# Side-chain recognition of a chitin-binding type-3 domain-containing protein

The target is a chitin-binding type-3 domain-containing protein.

Target sequence: MRNDILEQAQEIRTSIDSVTGTLADADAAKNPMLFLPWEADTKYAVGDRRRHGGKVYKCLQAHTSQADWEPPAVPALWVVVNVSSPGTIDDPIQASRGMEYEYGKYYLDPEDKKTYLCKRLNETGTIVLYYLPHELIGQYFEEVT

Starting minibinder sequence: MSVEEFVEEFRRRLKDLIRQAVEDLVREGVSDEEAIDLVIEEMLAIFGPRLDLIRAVAEEFREERRRQ

In silico complex, binder last:
Amino acid sequence: MRNDILEQAQEIRTSIDSVTGTLADADAAKNPMLFLPWEADTKYAVGDRRRHGGKVYKCLQAHTSQADWEPPAVPALWVVVNVSSPGTIDDPIQASRGMEYEYGKYYLDPEDKKTYLCKRLNETGTIVLYYLPHELIGQYFEEVT
Amino acid sequence: MSVEEFVEEFRRRLKDLIRQAVEDLVREGVSDEEAIDLVIEEMLAIFGPRLDLIRAVAEEFREERRRQ
């Protein structure tokens, strides 16, 4: 890869790392893709934020993680950073890449500014998707007119 | 500038860098699909393999290229 491409990629990475380090919790919750995933055997400090299962979690107590201590299993160590919107057609959840999407909820796509319904046949529950709704029309999302 | 606008600008810049790197490999005779895979692996070394942002942007680029 050419040096000029490498330098620009490193600048982009540095900018993302700076942004994630300073994001308010409300913005962090909307942008899980920007965060590094939770890992086992890793030292965490209070306030560290990591992605797991399409959500952002904040570390509550300094510790070294273990394989069976995924954030949902250890609420004494991790709290979910919540998305506040109910996901109705009039108050949709802001979509983000890497987010946990719930079937039957409405999402606002930040790129095209349109609202989408998360739907696939008779599916229920949730799914983690690394694409925005407009990229998965007919698969996981229907455009709302 | 909103966080969403900030993210979209970085995605656009990153896609352009991926495109430039892929086009360099294609000019050297590498197939489109192989060139994209090679660029993904090299970009992951820069961004850390756990950001997943690189994979999402590269897959968007791959789909756009397939439509051409």

Every structure and every effect on binding described here is a computed prediction, not a measurement.

## Binder helices 1 and 2

The first trial, E4->S + F47->I, is predicted to be severely damaging. In the reference, the best design so far, binder E4 hydrogen-bonds to target Q94, while F47 in helix 2 rests against target A9, I12 and R13. Serine has less reach than glutamate, and isoleucine replaces a flat ring with a branched chain. The variant has no reliable docked arrangement, and the loss cannot be assigned to either substitution.

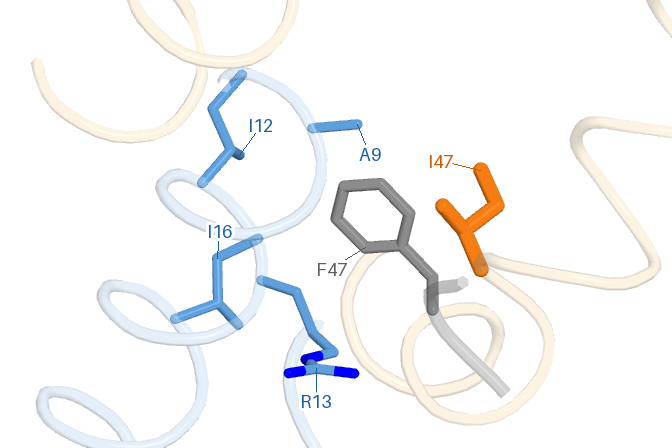
F47->I is laid onto the earlier design's pose near target A9, I12, R13 and I16, with the old side chain gray, the new one orange and target residues blue. In every panel, a dashed line is a polar contact in that particular model; the text follows the consensus of the predictions, so the two can differ.

A21->H is predicted to be very harmful. The alanine, in binder helix 1, only grazes target M1 and I5, and with histidine there the binder can no longer be placed with confidence. A bulky, polar ring may not fit the space that a methyl group occupies.

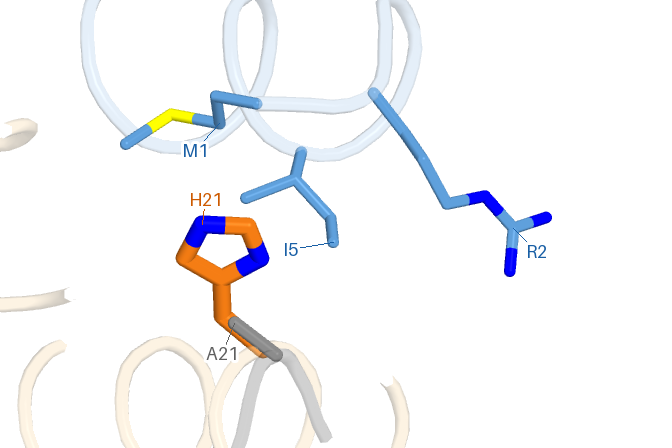
A21->H is shown with target M1, R2 and I5.

The prediction for R13->V is harmful. Binder R13 forms a salt bridge with target E11 and lies against target I12; valine keeps only the nonpolar contact. Elsewhere, binder E4 loses its hydrogen bond to target Q94, and binder R11 leaves target R97. Losing the arginine's charge and reach plausibly contributes, although these distant shifts may matter too.

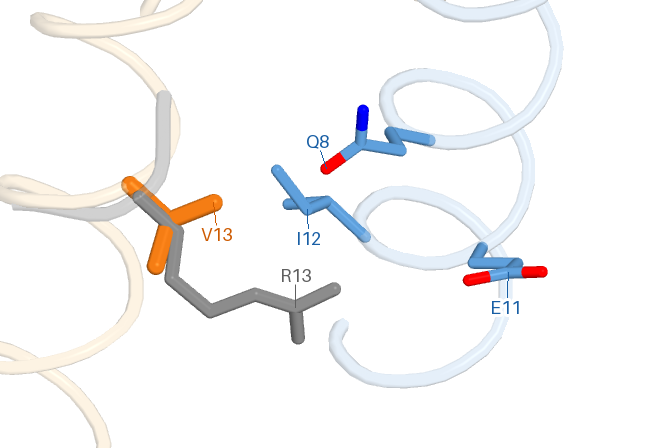
R13->V is shown with target Q8, E11 and I12.

## Around target R97 and R2

E60->M is predicted to be tolerated, with no real gain or loss. In binder helix 3, E60 pairs with target R97 but also sits near the like charges of target E111 and E135. Methionine gives up both attraction and repulsion and simply leans on R97, so the effects may cancel.

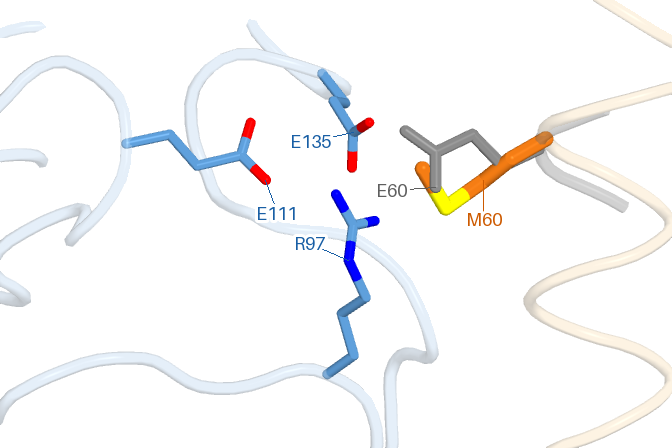
E60->M is shown with target R97, E111 and E135.

For R11->N, the predicted effect is severely damaging. Binder R11, in helix 1, lies against target R97 despite their shared positive charge. A short, neutral asparagine might be expected to relieve that repulsion, yet no dependable complex emerges. The contacts do not explain so large a loss.

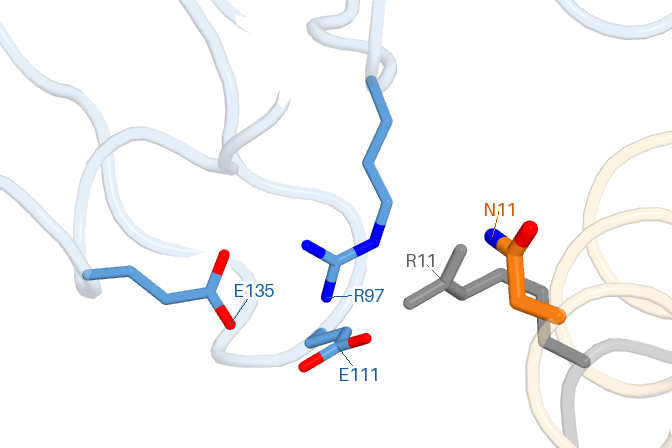
R11->N is shown with target R97, E111 and E135.

The pair Q20->L + E60->M is predicted to be harmless but brings no improvement. Leucine cannot make the hydrogen bond from binder Q20 to target R2, and only brushes target R2 and I5. M60 again rests on target R97, while binder E42 gains a hydrogen bond to the backbone of target M1. Since E60->M is neutral alone, the glutamine's bond appears dispensable or readily compensated.

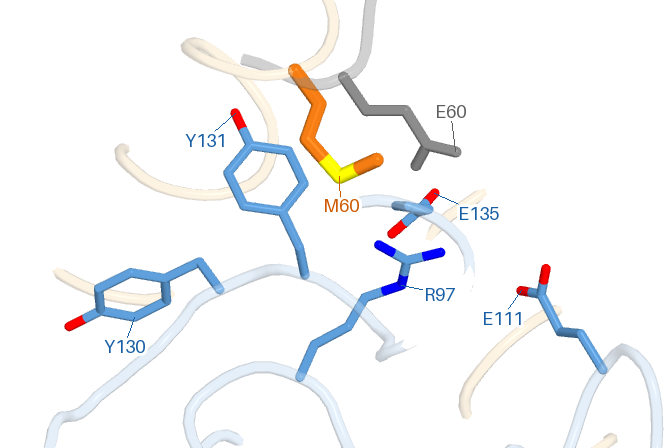
E60->M is shown with target R97, E111, Y130, Y131 and E135.

## Along the target's N-terminal helix

Together, L14->S + V39->W are predicted to be very harmful. Binder L14 in helix 1 has only slight contact with target I12, as does V39 in helix 2 with target M1, and the variant lacks a credible binding geometry. Serine removes nonpolar bulk and tryptophan adds a great deal. Either could disturb the packing between the binder's own helices, but this trial does not separate them.

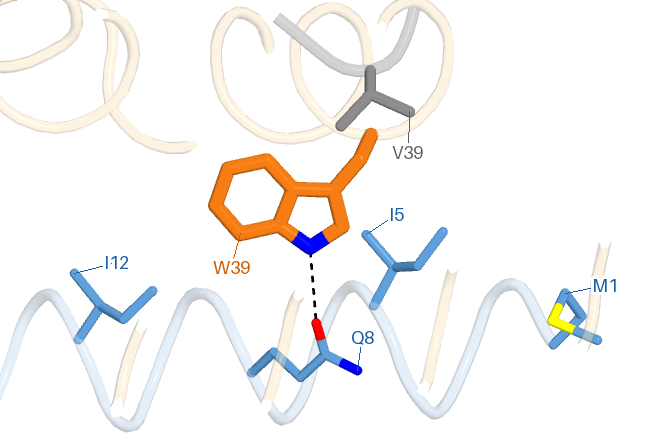
V39->W is shown with target M1, I5, Q8 and I12.

L53->F is predicted to be tolerated, leaving the design about level with the reference. The leucine in binder helix 3 contacts target M33; phenylalanine keeps that contact and also reaches target I16. Binder D52 also settles against target R51, its salt-bridge partner. This nonpolar patch seems to have room for a ring without rewarding it.

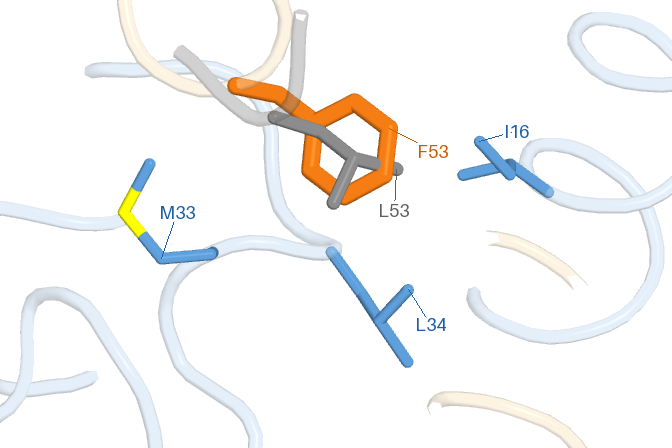
L53->F is shown with target I16, M33 and L34.

Shortening a side chain with L14->V is predicted to be harmless, with little net change. Although smaller, valine lies more closely against target I12 than leucine does. Binder P49 gains contact with target P37, while binder E60 loses its salt bridge to target R97. Either aliphatic residue appears adequate at position 14.

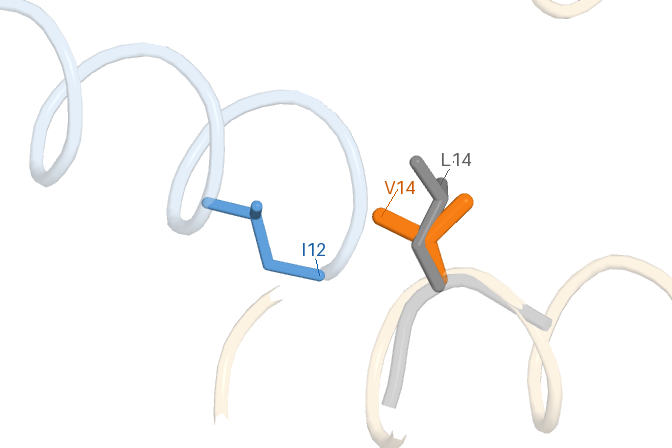
L14->V is shown with target I12.

The combination E4->N + A21->L is predicted to be severely damaging. Asparagine shortens and neutralizes the binder side chain that bonds to target Q94, and leucine adds bulk beside target M1 and I5. No trustworthy complex is obtained. Crowding at position 21 would fit both this result and the histidine trial, though the substitution at position 4 could also be responsible.

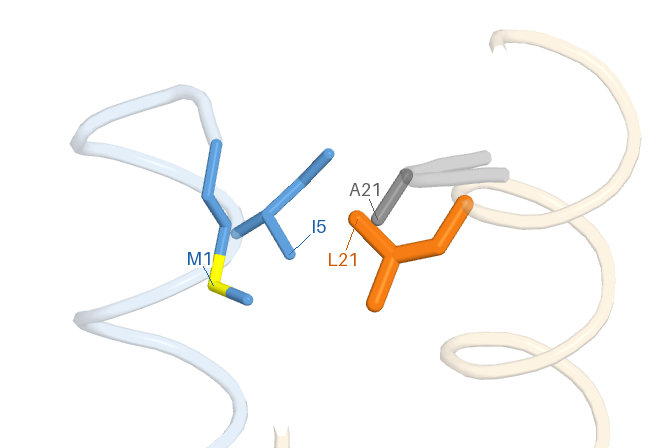
A21->L is shown with target M1 and I5.

M43->Y + F47->P is also predicted to be very harmful. In the reference, these helix 2 residues of the binder cover target M1, A9, I12 and R13; the variant's position on the target is uncertain. Tyrosine is stiffer and broader than methionine, while proline lacks the backbone NH used in helical hydrogen bonding. Both are plausible causes.

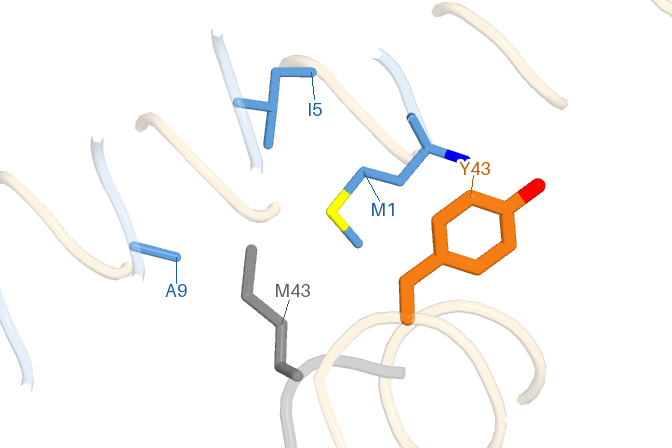
M43->Y is laid onto the earlier design's pose near target M1, I5 and A9.

F10->L is predicted to be advantageous, and the variant becomes the reference. In binder helix 1, leucine contacts the same target residues as phenylalanine, I12 and I16. The new contacts arise elsewhere: binder L14 against target I12, binder D24 against target R2, and binder P49 against target P37. The smaller, more flexible side chain may let the surfaces settle together. That is only an inference, since the L14->V variant gains similar contacts at positions 14 and 49 without benefit.

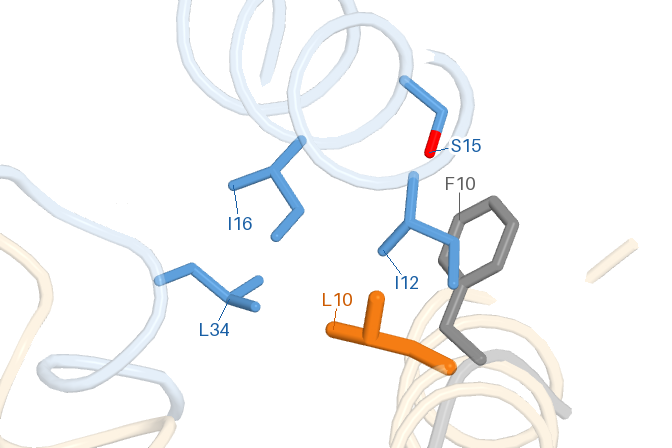
F10->L is shown with target I12, S15, I16 and L34.

## Beside target R2 and R13

On this new reference, D24->F + F47->Y is predicted to be severely damaging. Binder F24 still touches target R2 but cannot form the aspartate's salt bridge. Binder Y47 hydrogen-bonds to the backbone of target A9 and stays against target A9 and R13, but loses target I12, as does binder L10. Binder I46 shifts from target Q10 toward M1, and binder R11 parts from target R97. The lost charge pair and the poorer cover of I12 are both candidate causes.

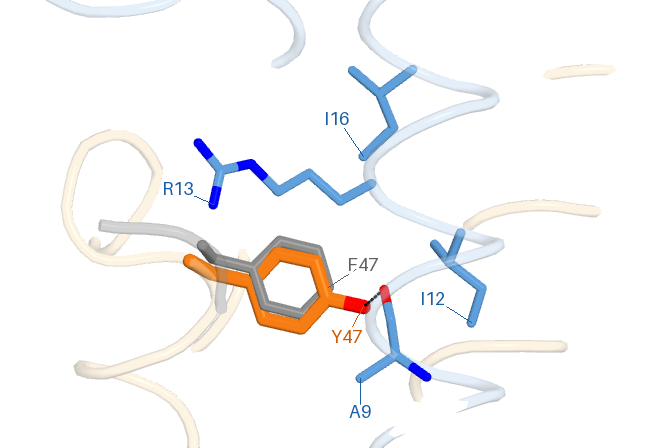
F47->Y is shown with target A9, I12, R13 and I16.

Q20->K is predicted to be tolerated, with no net benefit. Lysine loses the hydrogen bond to target R2 and only skims target R2 and I5. Binder A56 gains contact with target M33, binder R27 moves away from target R2, and binder E60 loses its salt bridge to target R97. As in the leucine trial, position 20 seems undemanding.

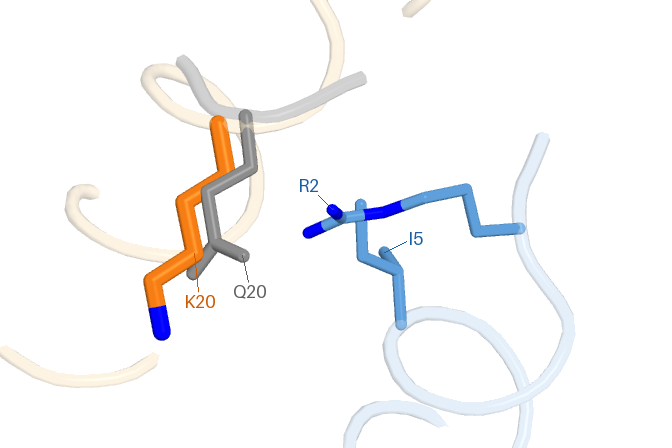
Q20->K is shown with target R2 and I5.

## The end of binder helix 2 and the adjoining loop

F47->L + P49->G is predicted to be helpful, and both substitutions join L10 in the reference. Binder L47 touches target R13, giving up the ring's contacts with target A9 and I12. In the loop, G49 trades proline's contacts with target L36 and P37 for a backbone hydrogen bond to target R51. Binder R50 now lies against target L34 and F35, although it approaches the like charge of target R13. Binder R11 and R27 draw away from target R97 and R2, respectively.

Glycine's flexibility may let the loop fit better, and leucine may make room for it, but neither substitution is tested alone.

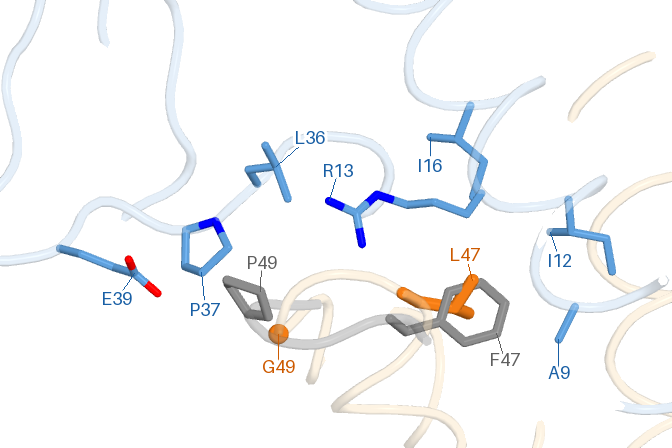
F47->L + P49->G is shown with target A9, I12, R13, I16, L36, P37 and E39.

A45->G is predicted to be harmless, with essentially no change, and is not carried forward. Alanine and glycine alike make only glancing contact with target R13 from binder helix 2, so the methyl group probably adds little to the interface.

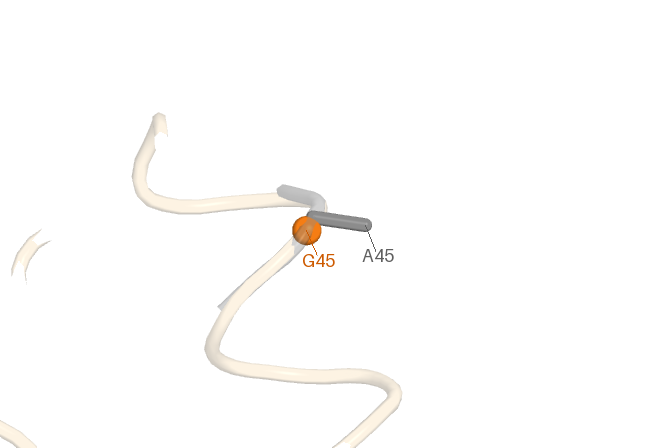
A45->G is shown with no target residue close enough to be drawn.

## The assembled interface

The best design carries F10->L + F47->L + P49->G. It is predicted to be strongly advantageous relative to the start, and its interface is modelled with confidence.

Final sequence: MSVEEFVEELRRRLKDLIRQAVEDLVREGVSDEEAIDLVIEEMLAILGGRLDLIRAVAEEFREERRRQ

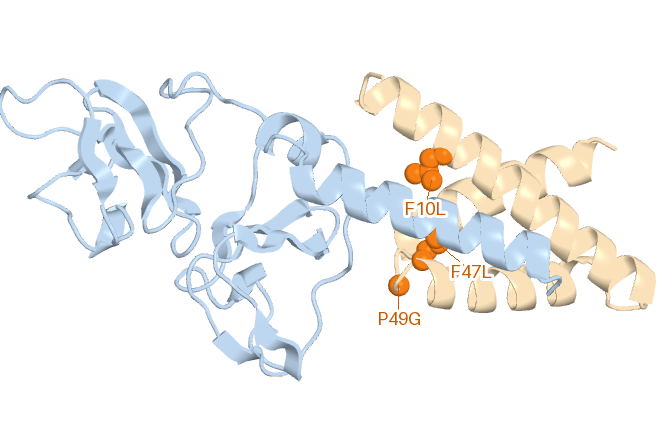
The whole final complex is shown with the target pale blue, the binder pale orange and the side chains that differ from the start as orange spheres.

The predictions favor a nonpolar face along the target's N-terminal helix. Binder F6, L10, L14 and L17 cover the stretch from target I5 to V19, with leucine preferred to phenylalanine at position 10. Binder M43, I46 and L47 flank this face at target M1, A9 and R13, while binder V3, V7 and L53 meet target L23, L34 and M33, respectively.

Polar contacts frame that surface. Acidic binder D24 and D52 pair with target R2 and R51. Glycine at binder position 49, together with leucine at 47, suits a loop whose backbone bonds to target R51 and whose R50 pairs with target D17 and rests on target I16 and L34 to L36. Binder positions 20, 45 and 60 accept the replacements tried, and positions 14 and 53 allow some variation in nonpolar size.

The predictions favor keeping binder A21 small and retaining binder R11 and R13, even though the final model shows neither arginine's original charge interaction. Combinations that replace binder E4, remove the charge at 24, enlarge 39 or 43, or put serine at 14 or isoleucine, proline or tyrosine at 47 are best avoided, although the individual responsibility of those substitutions is unresolved.